A nanobody against a Streptomyces anti-sigma factor antagonist

The starting design is a 119-residue nanobody set against a largely helical surface of its target, an anti-sigma factor antagonist from Streptomyces. Every structure and effect on binding described here is computed, not measured.

Target: MQPALGVDVTTYDHTVVVSVSGELDTDTSPLVARATGTLDLRPGGPALVLDLAGVTFIDAGALNMLLALRHNARAHGTTLRLRAVPAQAQQLLDLTGTRHLFTYCPGPAPGPGTRV

Starting design: EVQLVESGGGLVQPGGSLTLSCAASGSDFSIYIFAWYRQAPGKKRELVAGITRGGRTRYMDSVKGRFTISRDNAKNSVYLQMNSLRAEDTAVYYCAALRLVDGVVFYYWGQGTLVTVSS

Backbone model:
């Protein structure tokens, strides 16, 4: 089976960046969960960054995966950070009141309409 | 479990207006966040507008200023007023109810109503 989602993992000194491209939805989000599940997350270990710049679509099932990933990172004593969150995801985070639950990477603002 | 039924779709000329309705039943209406999504032929379903339990609204840039979402808790109904319609608004429109419980978003869909904007 060939999923419509690409997942790439890049390790730096204090950060693991998981870069996601394509359509992030209920059917494809397990690929991200699987990739992050192989990481050795622990207190004092690298921070986890989920880079969504390549994501072309995101739905509510993907939001649940993000919430679960955040929970798992916290349970292992590390922090999940989000980078380049797509406009649909920003609106969904705002609408559901979950925006404040996540930590975001510094950098250029996400696309138009994603901030107050 | 909430049940959602959309209505009000149809054929309309560019520049015209249409009001979509979403009737909710089977659960307490007041605990849900509601949203309208749409799916054009060959495209993924996309968020159009949303309204929180307290009535705060959010709109995608493509519809801001033209569409208005509202909710009527007394009638257990959600509405989408669509003005200044364009051909690119042609899609099946879906009502969705969302609820965040213990860190999980529960998501319920209606069956959809077709809006065709054609000159």
């Amino acid at each position: 089976m060939q999923p419509a989602l690409g997942v790439d993992v890049t390790t730096y000194d204090h950060t693991v960046v998981v870069s996601v491209s394509g359509e992030l939805d209920t059917d494809t989000s397990p690929l991200v969960a699987r990739a992050t599940g192989t990481l050795d997350l622990r207190p004092g270990g690298p921070a986890l960054v989920l880079d969504l710049a390549g994501v072309t679509f995101i739905d509510a099932g993907a939001l649940n995966m993000l919430l679960a990933l955040r929970h798992n990172a916290r349970a292992h004593g590390t922090t999940l950070r989000l980078r380049a969150v797509p406009a649909q995801a920003q609106q969904l985070l705002d609408l559901t009141g979950t925006r404040h639950l996540f930590t975001y990477c510094p950098g250029p603002a996400p696309g138009p309409g994603t901030r107050v | 479990e909430v049940q959602l039924v959309e209505s009000g779709g149809g054929l309309v000329q560019p520049g015209g207006s249409l009001t979509l309705s979403c009737a909710a039943s089977g659960s307490d209406f007041s605990i849900y966040i509601f949203a309208w999504y749409r799916q054009a032929p060959g495209k993924k379903r996309e968020l159009v507008a949303g309204i929180t339990r307290g009535g705060r609204t959010r709109y995608m840039d493509s519809v801001k200023g033209r569409f208005t979402i509202s909710r009527d808790n007394a009638k257990n109904s959600v509405y989408l007023q669509m003005n200044s319609l364009r051909a690119e608004d042609t899609a099946v429109y879906y009502c969705a109810a969302l609820r965040l419980v213990d860190g999980v978003v529960f998501y319920y869909w209606g069956q959809g109503t077709l809006v065709t904007v054609s000159s």

Numbering runs sequentially along each chain, not by an antibody scheme. The binder's CDR3 lies across target A60, L63, N64 and T98, while CDR1 rests on target L95 and T96. CDR2 and nearby framework meet target Q88, Q91 and D94, and framework K44 forms a salt bridge with target E23. Each variant is made from the best design so far, called the template, and all replacements are in the binder.

1. F34->L/V105->M. In CDR1, F34 grazes target L95; in CDR3, V105 rests on target L63 and makes a backbone hydrogen bond to N64. The computed call is weakened binding relative to the template. M105 keeps the bond but trades target L63 for T96, L34 makes no stable contact, and binder R58 loses its salt bridge to target D94. Either replacement could be responsible.

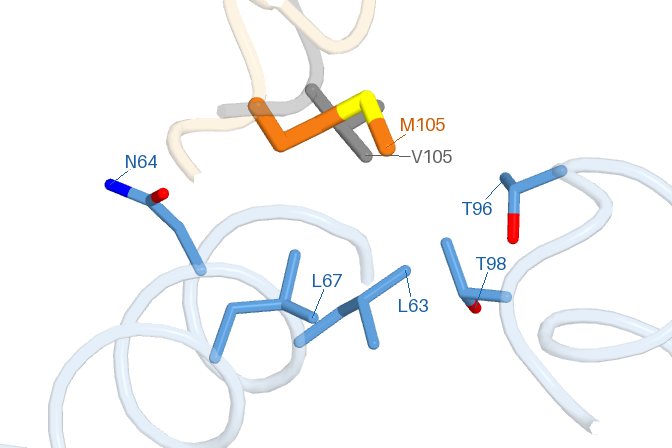
V105->M near target L63, N64, L67 and T96, with the old side chain gray, the new one orange and target residues blue. Each close-up shows one of several predicted models, with close polar atoms joined by dashes; the discussion ignores those that don't recur across predictions.

2. T52->I/Y107->H. T52 in CDR2 brushes target L95, and Y107 in CDR3 lies against target A60. The variant behaves in the model as a severely compromised binder. It has no reliable placement on the target, so contacts cannot explain the loss.

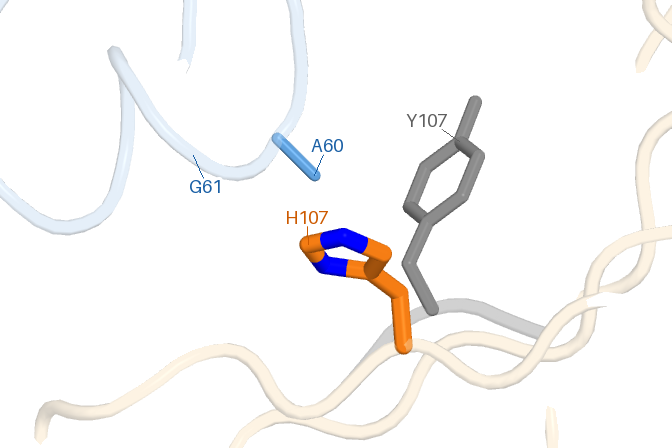
Y107->H beside target A60 and G61.

3. A35->K/L98->G. A35 in CDR1 and L98 in CDR3 lightly touch target L95 and T96, respectively. The pair is predicted to weaken binding greatly, and the bound arrangement becomes uncertain. Lysine may force a long, charged side chain toward a hydrophobic surface, while glycine may loosen the loop.

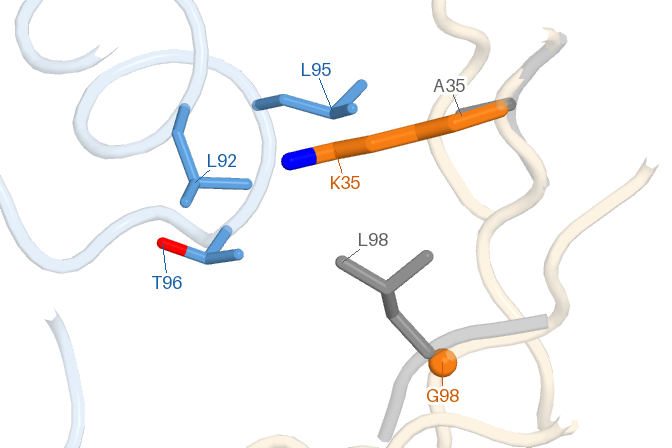
A35->K/L98->G laid onto the template's pose, near target L92, L95 and T96.

4. Y59->N/V105->I. Y59 in CDR2 makes a backbone hydrogen bond to target Q91, and binder V105 meets target L63 and N64. The predicted classification is roughly affinity-neutral, and the template stays. I105 additionally reaches target L67 and T96, while N59 loses the bond to Q91. A gain and a loss may cancel.

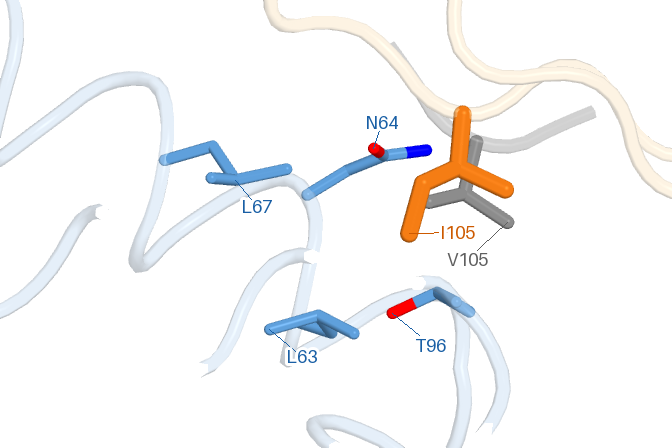
V105->I among target L63, N64, L67 and T96.

5. G50->Q/V105->S. G50 in CDR2 skims target L95, while binder V105 sits on target L63. The computed binding verdict is much worsened, with no dependable model of the complex. Glutamine may lack room where glycine fits, and serine gives up nonpolar surface.

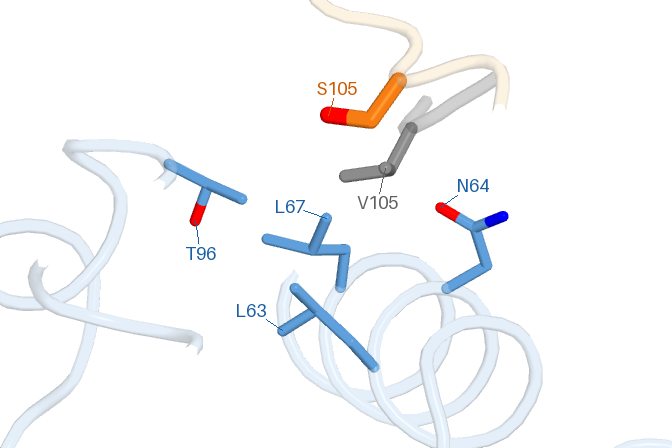
V105->S laid onto the template's pose, near target L63, N64, L67 and T96.

6. V104->A/Y107->R. In CDR3, V104 just reaches target N64 and Y107 covers target A60. Predicted binding is weaker than the template's. R107 still meets A60, and A104 grazes target N64 and L67, so the contacts offer little explanation.

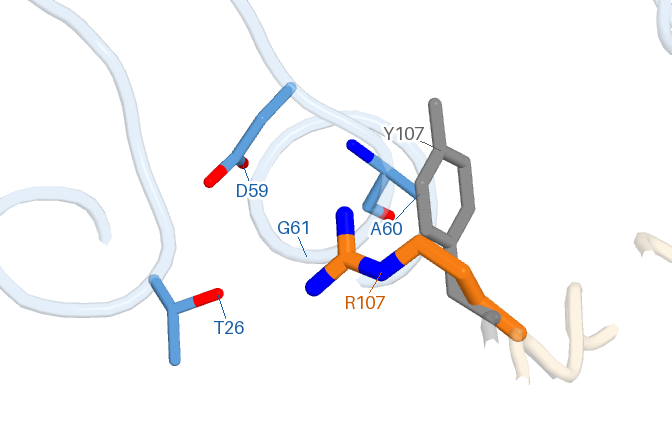
Y107->R near target T26, D59, A60 and G61.

7. I33->W. I33 in CDR1 nestles against target L95 and T96. The variant is modelled as a greatly compromised binder, without a trustworthy bound position. This single replacement carries the loss, probably because the indole is too bulky for the site.

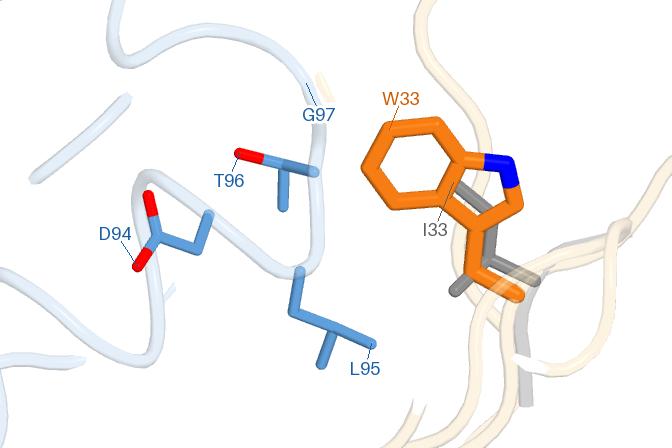
I33->W beside target D94, L95, T96 and G97.

8. R58->Y/L100->S. R58 in CDR2 forms a salt bridge with target D94, and L100 in CDR3 leans on target T98. The pair is expected to weaken binding. Y58 lies against target Q91, S100 hardly reaches the target, and some framework contacts disappear. Losing the charge pair and the leucine's packing may both matter.

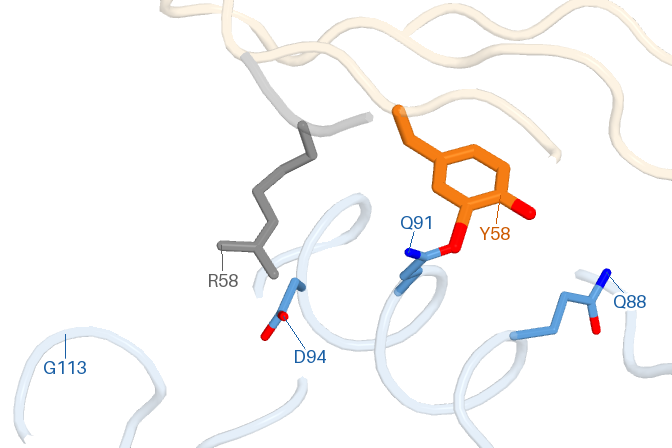
R58->Y near target Q88, Q91 and D94.

9. R58->Q/V105->Q. Binder R58 pairs with target D94, and binder V105 contacts target L63 and N64. The predicted verdict is far worse binding, and no convincing complex emerges. Glutamine cannot form the salt bridge at 58, and its amide probably suits the leucines facing 105 poorly.

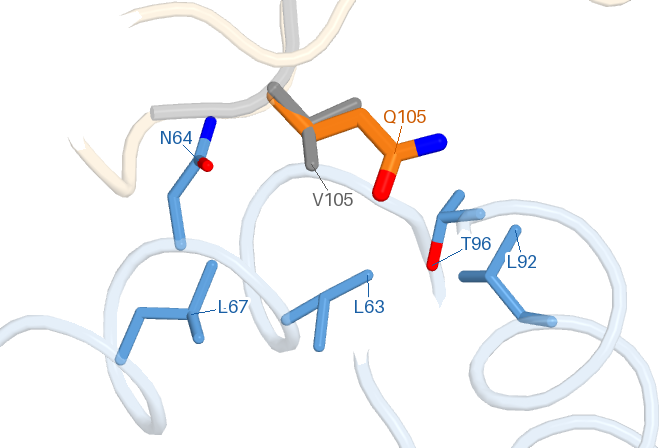
V105->Q laid onto the template's pose, near target L63, N64, L67 and T96.

10. V104->H/V105->I. Binder V104 grazes target N64, and V105 engages target L63 and N64. The computed call is improved binding, and this variant becomes the template. H104 settles against N64, while I105 keeps the backbone bond and adds target L67 and T96. Isoleucine's extra carbon plausibly fills this largely nonpolar patch better, although neither replacement is tested alone.

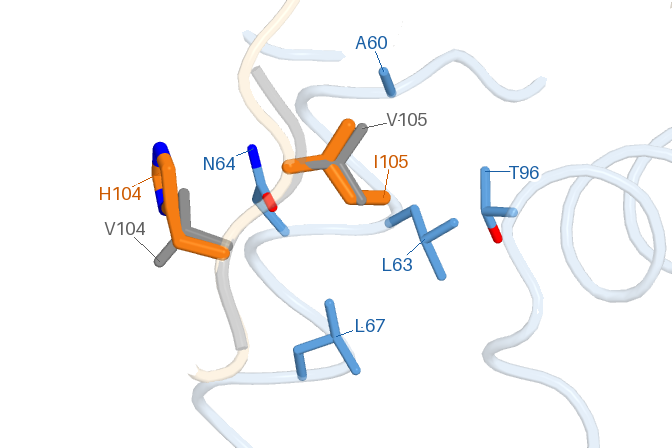
V104->H/V105->I among target A60, L63, N64, L67 and T96.

11. I33->T/L98->F. Binder I33 rests on target L95 and T96, and binder L98 only brushes target A60 and T96. The variant behaves as an improved binder in the model, and both replacements carry forward. T33 touches target L95 and hydrogen-bonds to its backbone, F98 lies against A60 and T96, and I105 now reaches target T98. Both the hydroxyl and the space-filling ring may contribute.

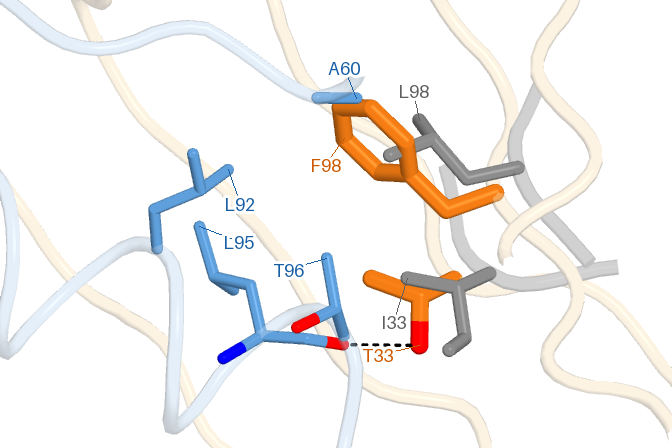
I33->T/L98->F near target A60, L92, L95 and T96.

12. L100->D/H104->Y. Binder L100 contacts target T98, and H104 contacts target N64. The pair is predicted to weaken binding sharply. Y104 retains N64, but D100 has no lasting contact and binder I105 loses target T98. Exchanging a hydrophobic side chain for a carboxylate seems the likelier cause.

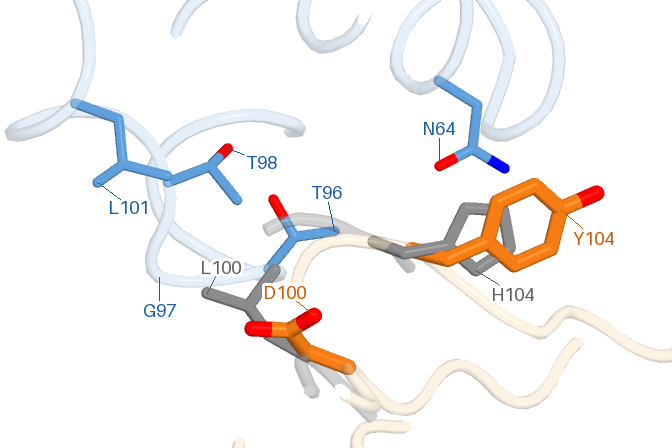
L100->D/H104->Y near target N64, T96, T98 and L101.

13. T33->H/F98->T. Binder T33 bonds to the backbone of target L95, and F98 covers target A60 and T96. The computed classification is strongly affinity-reducing. H33 touches target L95 and T96 without that bond, and the new threonine at 98 scarcely reaches the target. Undoing both features of variant 11 probably explains the decline.

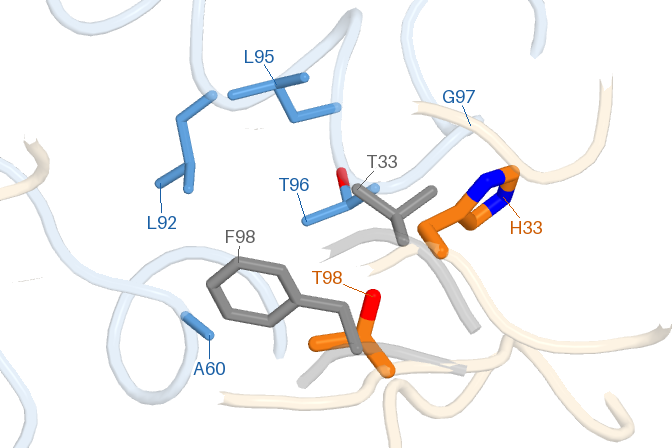
T33->H/F98->T near target A60, L92, L95 and T96.

14. I51->P. I51 in CDR2 makes marginal contact with target L95. The predicted binding verdict is improved, and proline enters the template. The binder shifts, bringing its P51, A35 and Y37 against L95 and restoring the K44 salt bridge to target E23, while its T33 and L47 let go of L95. Proline may reshape the CDR2 backbone to favor this seating, even at the cost of the T33 hydrogen bond.

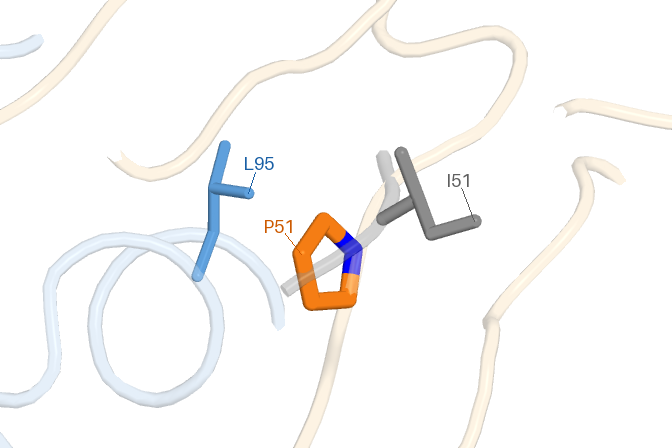
I51->P beside target L95.

15. G50->N/I105->T. Binder G50 skims target L95, while I105 spans target L63, N64, L67, T96 and T98. The computed call is greatly weakened binding. T105 keeps only T96 and the backbone bond to N64, N50 still just grazes L95, and binder P51 loses its hold there. Lost nonpolar packing at 105 and crowding at 50 are both plausible causes.

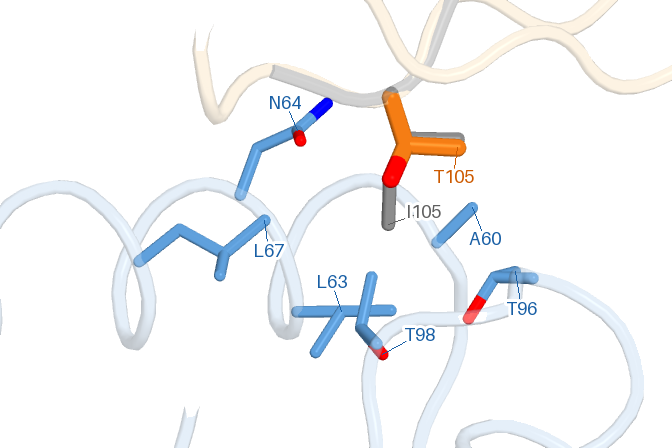
I105->T among target L63, N64, L67, T96 and T98.

16. R53->P/H104->V. R53 in CDR2 forms a salt bridge with target D94 but also touches the like-charged target R99; binder H104 rests on target N64. The variant is modelled as about equivalent to the template, which is retained. P53 still contacts D94, and V104 only brushes N64. Relief of repulsion may offset the lost interactions.

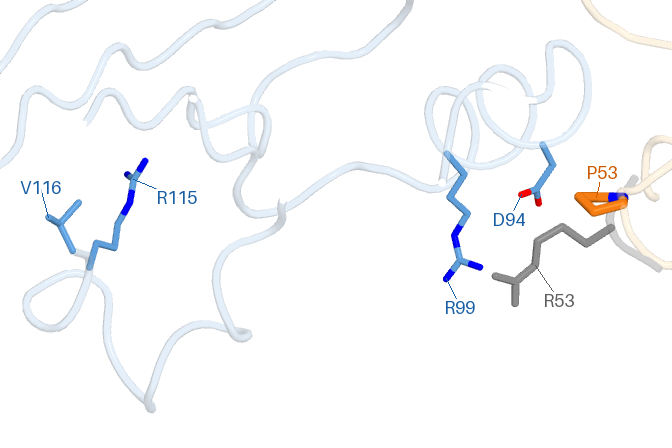
R53->P near target D94, R99, R115 and V116.

17. Y107->N. Binder Y107 lies over target A60 and G61. The replacement is predicted to leave binding essentially unchanged and is not carried forward. N107 keeps A60 but not G61, suggesting that the aromatic ring is dispensable in this template.

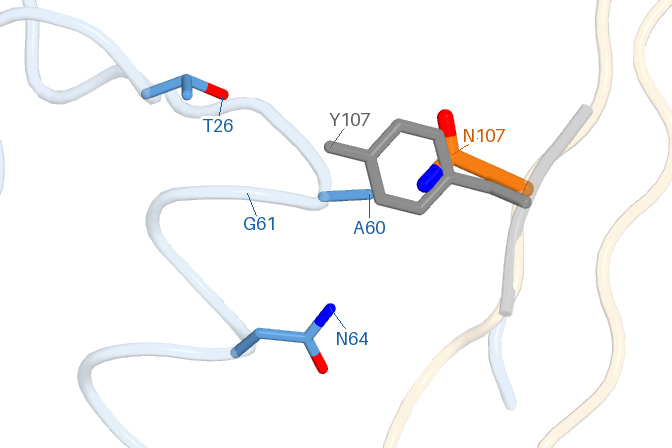
Y107->N near target T26, A60, G61 and N64.

The best design is variant 14, carrying I33->T/I51->P/L98->F/V104->H/V105->I. Its interface is confidently modelled, and its predicted binding is far better than the starting design's.

Final design: EVQLVESGGGLVQPGGSLTLSCAASGSDFSIYTFAWYRQAPGKKRELVAGPTRGGRTRYMDSVKGRFTISRDNAKNSVYLQMNSLRAEDTAVYYCAAFRLVDGHIFYYWGQGTLVTVSS

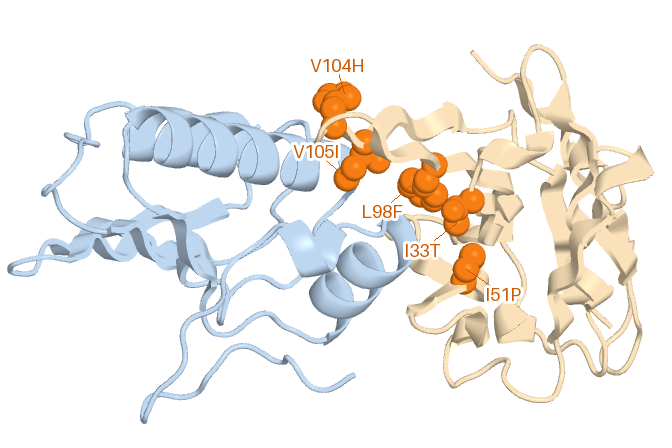
The final complex, with the target pale blue, the binder pale orange and side chains that differ from the start as orange spheres.

The predictions favor close, mostly nonpolar packing on neighboring patches of this target. Target L95 is met by binder A35, Y37, P51 and F98, with proline the only gain shown by a single replacement. Target L63, L67, T96 and T98 suit a branched hydrophobic residue such as isoleucine at binder 105, which also bonds through its backbone to target N64. Binder L100 extends this packing to target L101. Around these patches, binder K44 pairs with target E23 and D25, binder T52 and R53 engage target D94, and binder R58 rests on target Q91.

Binder position 104 appears more tolerant, and 107 accepts tyrosine or asparagine. The predictions disfavor bulk at 33, most clearly tryptophan. On the less certain evidence of paired replacements, they also argue against polar side chains at 100 and 105, small ones at 98, larger ones at 35 and 50, and removal of the arginine at 58.